The target is L-dopachrome isomerase from Streptophytina.

Target sequence: MPTLNLFTNIPVDAVTTSDILKDATKALSKIIGKPESYVMVVMHGGVPIVFAGTEAPAAFAEVISIGGLGQSVNAKLSSTIADILQTKLSIDSSRFYIKFFDSPRPFFGFNGTTF

Starting nanobody, numbered sequentially along the chain: QWQLVESGGGLVQAGGSLRLSCTASGFIVSTVVAGWYRQTAGNEREWVAFIDPEGDINYADSVEGRFTISRDNAKNTVYLQMNSLKPEDTAVYYCAAEGRDPGGGKMKEYWGQGTPVTVSS

The two are predicted to dock like this:
């Protein structure tokens, strides 16, 4: 159930997309403490983004989880995802926003029902 | 009717070892993700180790190399072997399980009551 929804204005080719999806899956699993089989990562490349009045490389992300989030976990997720974006896409961490959502079980659906 | 019962906590000197046990009833522990969490006073609960139905094991960085999780399917029990204990390992340790009910229903999450571990210097 850990879910990363990731947007960037950088066009991302298939190989780099696969690398980001794999790296982010491992990071969410290790940091949140859930099996990789519970993790979903969605990548949206080439999406229009303006930040601080400019279209320079930028990104936005959402992390949704049923528990496992908190001050220290969120800080580690923020830095780790920023590092992936810097390494793979050359996006500066100062142009990256990430938001964390702790979801109650009834507010998250899976397999035709809620958690 | 899912139940988890922890045991094995106590007081130990730094550098020592303890083994925690968590026995499940009402479900088969090998069909779920089972593991250990811990909580120190005034802090958020943190994950320690888990084992999934495929037998894949994961450890938090703070315990990797010192703690070992294992599962005995015949006894429906998950263990946490804690070696080289440090004062910062002092916490209440909780067993937890997450998986489907035996009727194929919703994903459920269950917790034990916790077992205190104190590591003195």
């Amino acid at each position: 159930m850990p879910t990363l929804n990731l947007f960037t204005n950088i066009p991302v080719d298939a190989v780099t997309t696969s690398d980001i999806l794999k790296d982010a899956t491992k990071a969410l699993s290790k940091i949140i403490g859930k099996p990789e089989s519970y993790v979903m990562v969605v990548m949206h490349g080439g999406v229009p983004i303006v930040f601080a009045g400019t279209e320079a490389p930028a990104a936005f992300a959402e992390v949704i989880s049923i528990g496992g989030l908190g001050q220290s976990v969120n800080a580690k997720l923020s830095s780790t995802i920023a590092d992936i974006l810097q390494t793979k896409l050359s996006i500066d961490s100062s142009r990256f926003y990430i938001k964390f959502f702790d979801s109650p079980r009834p507010f998250f659906g899976f397999n035709g029902t809620t958690f | 009717q899912w139940q988890l019962v922890e045991s094995g906590g106590g007081l130990v000197q730094a550098g020592g070892s303890l083994r925690l046990s968590c026995t499940a009833s009402g479900f088969i522990v090998s069909t779920v993700v089972a593991g250990w969490y811990r909580q120190t006073a005034g802090n958020e609960r943190e994950w320690v180790a888990f084992i999934d139905p495929e037998g894949d094991i994961n450890y938090a960085d703070s315990v990797e190399g010192r703690f070992t999780i294992s599962r005995d399917n015949a006894k429906n029990t998950v263990y946490l072997q804690m070696n080289s204990l440090k004062p910062e390992d002092t916490a209440v340790y909780y067993c937890a399980a997450e998986g489907r009910d035996p009727g194929g229903g919703k994903m459920k999450e269950y917790w034990g009551q916790g077992t205190p571990v104190t590591v003195s210097s």

All structures and binding changes described here are computed predictions, not laboratory measurements.

## Mutant 1

The binder takes asparagine in place of Asp52, which has no steady contact, and glutamine in place of Lys106, a CDR3 residue that hydrogen-bonds to target Thr114 and lies against Phe115. Computed binding falls far below that of the start. No reliable pose emerges, and neither substitution can be singled out.

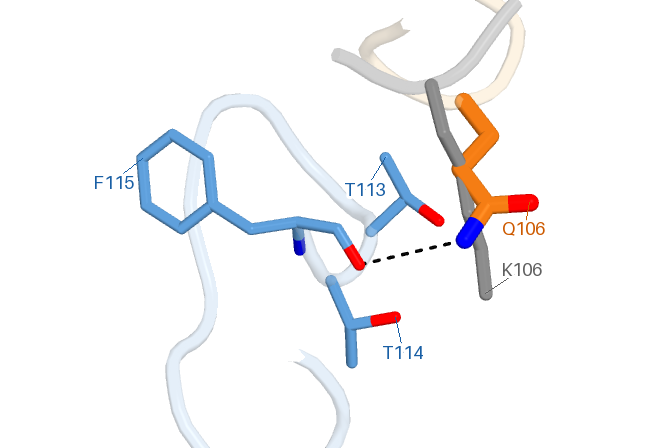
Glutamine (orange) in place of Lys106 (gray), with target Thr113, Thr114 and Phe115 (blue). In every panel, a dashed line is a polar contact in that particular model; the text counts only contacts that most of the models share.

## Mutant 2

CDR3 receives aspartate in place of Glu98 and isoleucine in place of Gly104. The glycine has no steady partner, while Glu98 forms salt bridges with target Lys34 and Arg105 and touches Tyr38. The mutant is predicted to bind much more weakly, with no dependable pose. Aspartate keeps the charge but may lack the reach.

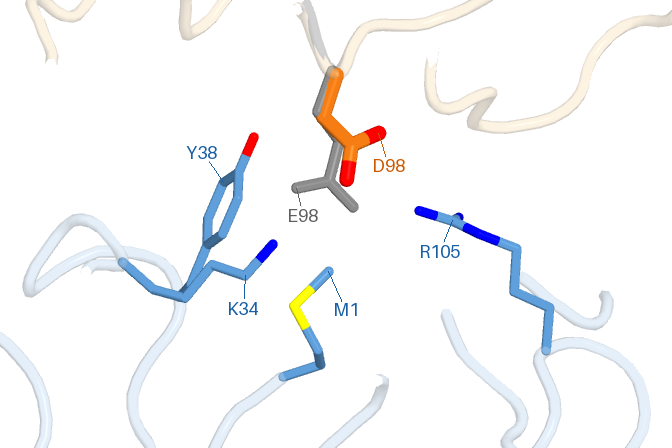
Aspartate in place of Glu98, overlaid on the earlier pose, with target Lys34 and Arg105.

## Mutant 3

Lysine stands in place of Tyr59, whose CDR2 backbone hydrogen-bonds to target Lys30, and tyrosine in place of the salt-bridging Glu98. Computed binding goes down sharply. The pose is uncertain, but a neutral ring is probably a poor substitute for an acid between positive charges.

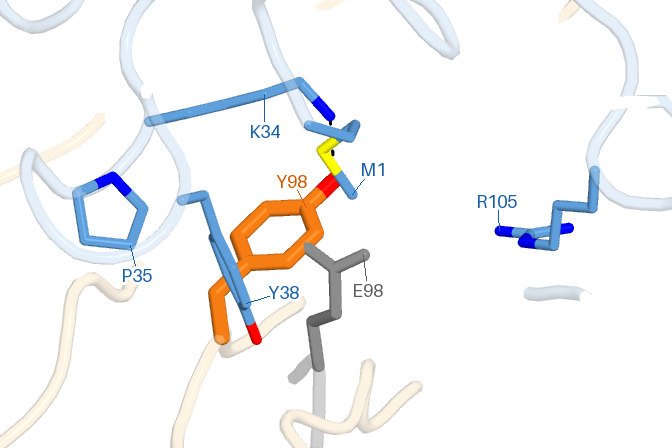
Tyrosine in place of Glu98, with target Lys34, Tyr38 and Arg105.

## Mutant 4

This mutant has methionine in place of Ala34 in CDR1 and glutamate in place of Asp56 in CDR2. Neither old residue steadily touches the target. Computed binding goes up, making this the running best. Met34 finds no partner, but Glu56 reaches target Pro35, despite the like charge of Glu36 nearby, and binder Asn58 gains a hydrogen bond to target Lys30. Either new contact may contribute.

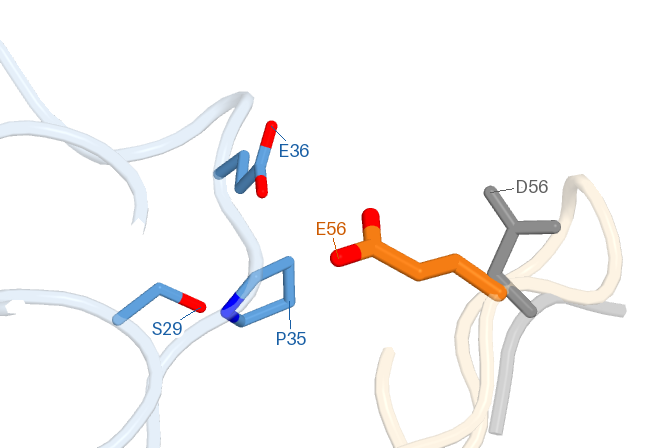
Glutamate in place of Asp56, with target Pro35 and Glu36.

## Mutant 5

Isoleucine goes in place of Asp52, which now rests on target Pro35, and histidine in place of Arg100, which grazes target Phe110 and Asn111. The mutant is predicted to bind more weakly. The new residues lie against Pro35 and Phe110 respectively, but binder Asn58 loses its hydrogen bond, a possible cause.

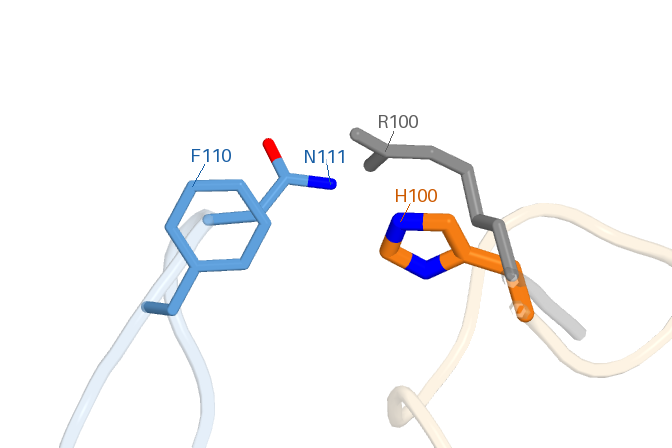
Histidine in place of Arg100, with target Phe110 and Asn111.

## Mutant 6

The only substitution is valine in place of Gly104, which has no lasting target contact. Predicted to bind more tightly, this becomes the running best. Valine also lacks a steady partner. Binder Lys106 trades packing against target Phe115 for a hydrogen bond to Thr114, and binder Glu109 loses its salt bridge to target Arg105. These shifts do not explain the gain; valine may restrict the loop's shape.

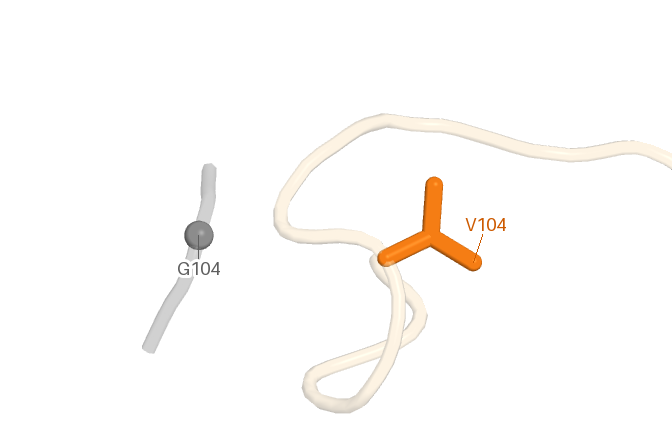
Valine in place of Gly104, with the old binder overlaid on the new pose.

## Mutant 7

Leucine in place of Phe50 accompanies arginine in place of Glu98. The CDR2 ring covers target Gly33, Lys34 and Pro35, while the acid pairs with Lys34 and Arg105. Computed binding drops steeply, leaving no credible pose. Repulsion between the new arginine and those basic residues is a likely contributor.

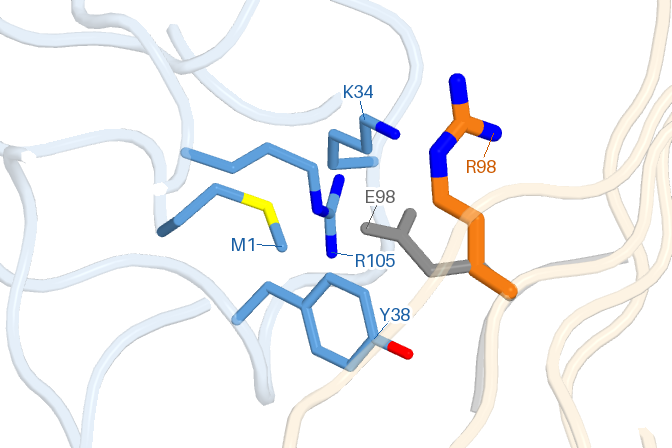
Arginine in place of Glu98, overlaid on the earlier pose, with target Lys34 and Arg105.

## Mutant 8

Here tyrosine is in place of Glu56, near target Glu36, and leucine in place of Met107. The methionine touches target Tyr38, Phe110 and Phe115, and its backbone hydrogen-bonds to Arg105. Much weaker binding is predicted. Tyr56 only brushes Glu36, Leu107 keeps just Phe115, and binder Lys106 loses its hydrogen bond. Branched leucine may fit the aromatic patch less well than flexible methionine.

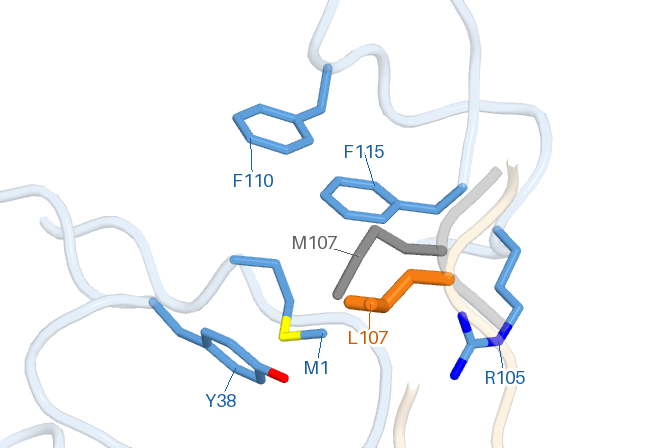
Leucine in place of Met107, with target Tyr38, Arg105, Phe110 and Phe115.

## Mutant 9

The binder takes leucine in place of Val33, which sits against target Pro35 and Tyr38, and serine in place of Lys108, which skims target Arg105. Computed binding rises, and both substitutions join the running best. Leu33 keeps the same partners. Binder Lys106 regains target Phe115 and hydrogen-bonds to its backbone, although binder Trp47 and Met107 lose some packing. Fuller packing by leucine or less positive charge near Arg105 could be responsible.

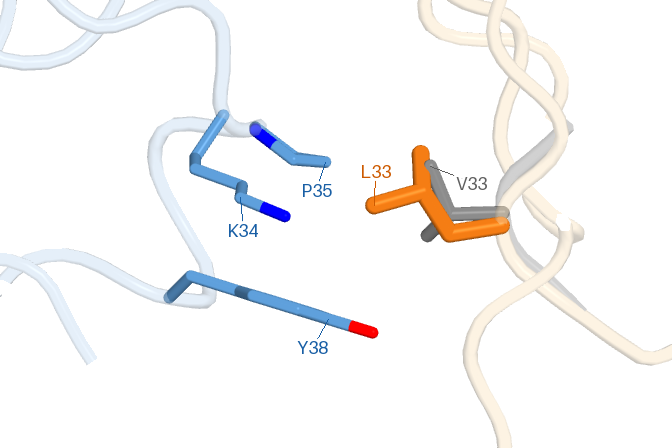
Leucine in place of Val33, with target Lys34, Pro35 and Tyr38.

## Mutant 10

Leucine in place of Met107, which now touches target Phe110 and Phe115, is tested alone. Computed binding goes down. The backbone bond to target Arg105 and the Phe115 contact survive, but Phe110 is lost, suggesting that methionine's reach matters.

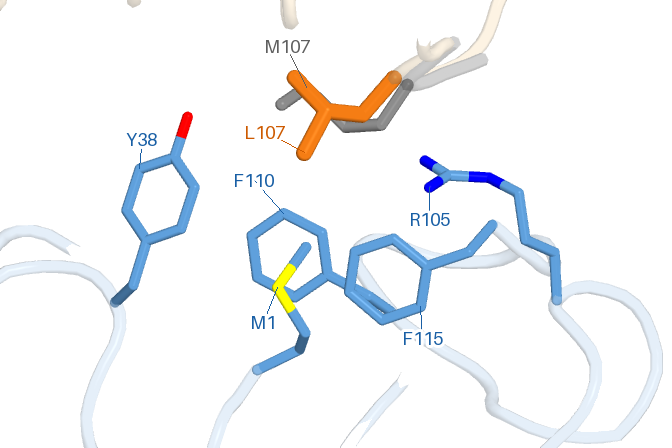
Leucine in place of Met107, with target Arg105, Phe110 and Phe115.

## Mutant 11

CDR2 receives isoleucine in place of Phe50, which spans target Gly33 to Pro35, and aspartate in place of Asn58, which hydrogen-bonds to target Lys30. The mutant is predicted to bind far more weakly. Ile50 retains only Pro35 and Asp58 has no steady partner, so both the broad ring and the hydrogen bond may be missed.

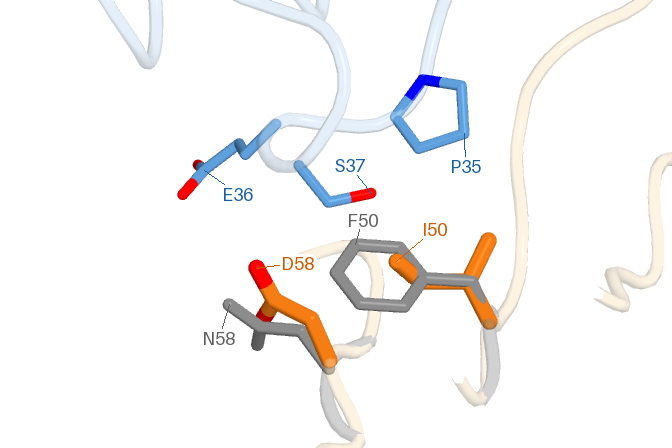
Isoleucine in place of Phe50 and aspartate in place of Asn58, with the old binder overlaid on the new pose near target Pro35, Glu36 and Ser37.

## Mutant 12

Phenylalanine stands in place of Tyr59, whose backbone bonds to target Lys30, and arginine in place of Glu98, the partner of target Lys34 and Arg105. Computed binding plunges, and no pose is trustworthy. Since phenylalanine removes only a hydroxyl, charge reversal is the likelier cause.

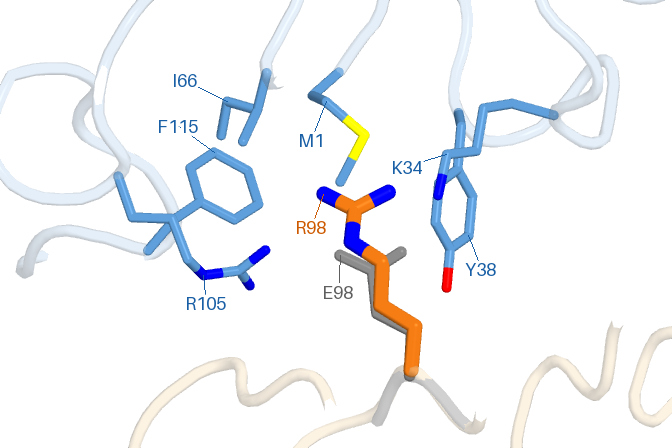
Arginine in place of Glu98, overlaid on the earlier pose, with target Lys34, Tyr38 and Arg105.

## Mutant 13

Threonine in place of Tyr59, the backbone partner of target Lys30, is the sole change. Computed binding holds about level, and the running best keeps tyrosine. The backbone bond persists, which probably explains the tolerance. Binder Trp47 gains hydrogen bonds to the target backbone at Lys30 and Ile31, without evident benefit.

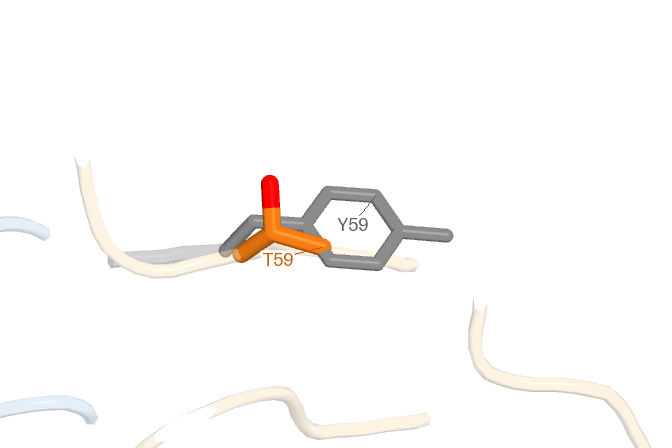
Threonine in place of Tyr59.

## Mutant 14

This mutant has methionine in place of Asp52 and threonine in place of Glu56. Both acids lean on target Pro35. Weaker binding is predicted. Met52 keeps that contact and Thr56 loses it, though the cost could come from either substitution.

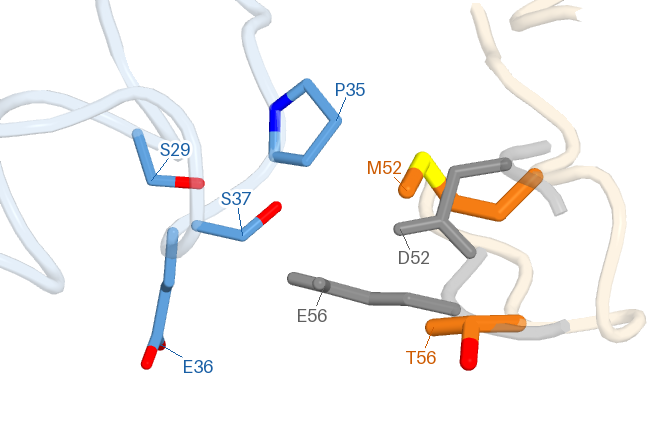
Methionine in place of Asp52 and threonine in place of Glu56, with target Pro35 and Glu36.

## Mutant 15

Arginine goes in place of Glu56, which touches target Pro35 close to the acidic Glu36. Computed binding is essentially unchanged, so the running best stands. Arg56 makes no steady contact. Lost packing may offset relief from repulsion, or the position may matter little.

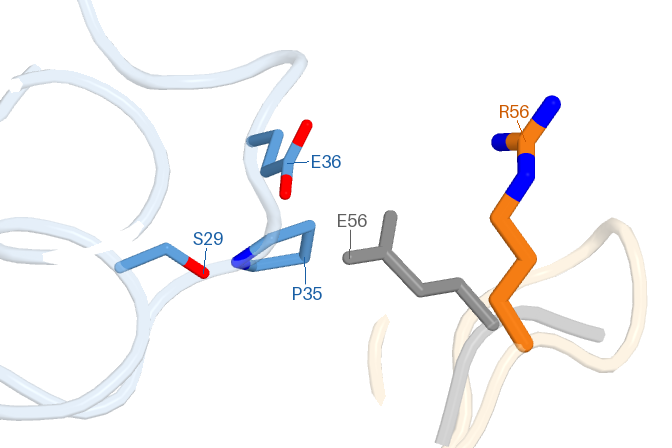
Arginine in place of Glu56, with target Pro35 and Glu36.

## Mutant 16

Glutamate in place of Asn58, which bonds to target Lys30, comes with lysine in place of Glu98, which bridges target Lys34 and Arg105. The mutant is predicted to bind much more weakly and has no reliable pose. A positive charge facing basic residues is again the main suspect.

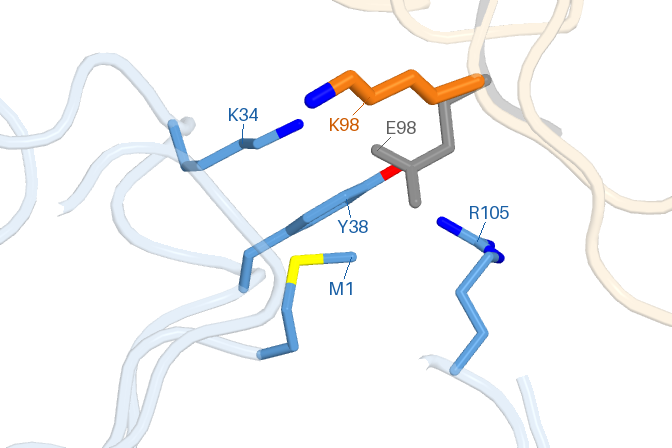
Lysine in place of Glu98, overlaid on the earlier pose, with target Lys34 and Arg105.

## Mutant 17

Glutamate appears in place of both Asp52, which rests on target Pro35, and Ser108, which grazes target Arg105. Computed binding goes down. Both contacts remain and binder Trp47 gains others, but binder Asn58 loses its bond to target Lys30. A longer residue at 52 may disturb CDR2.

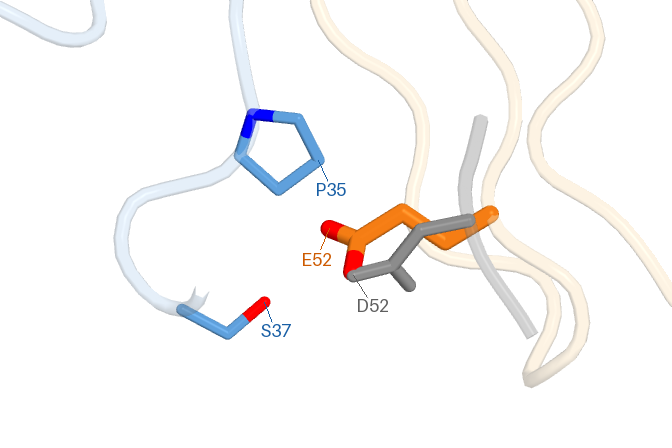
Glutamate in place of Asp52, with target Pro35 and Ser37.

## What the target favors

The overall best is mutant 9, which carries Leu33, Met34, Glu56, Val104 and Ser108 and is predicted to bind far more tightly than the start.

Final sequence: QWQLVESGGGLVQAGGSLRLSCTASGFIVSTVLMGWYRQTAGNEREWVAFIDPEGEINYADSVEGRFTISRDNAKNTVYLQMNSLKPEDTAVYYCAAEGRDPGVGKMSEYWGQGTPVTVSS

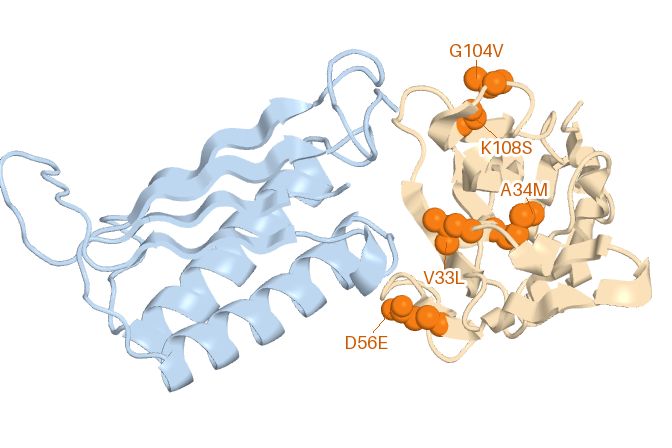
The final complex, with the target pale blue, the binder pale orange and side chains differing from the start as orange spheres.

The predictions favor acids opposite the target's basic residues: binder Glu98 facing Lys34 and Arg105, and framework Asp61 and Glu64 facing Lys30, with Asp61 also reaching Lys76. Binder Asn58 and the backbone at 59 add hydrogen bonds to that same Lys30.

They also favor close packing around target Pro35, from an aromatic ring at binder position 50, an aliphatic residue at 33 and a short aspartate at 52, with Trp47 on target Gly33. In CDR3, methionine at 107 spans target Phe110 and Phe115, Lys106 engages Phe115, and valine outperforms glycine at 104. Binder positions 56 and 59 tolerate some variation.

The predictions disfavor leucine at 107. They also argue against shortening, neutralizing or reversing Glu98, removing the ring at 50 and replacing Asp52, although those changes are seen only alongside other substitutions.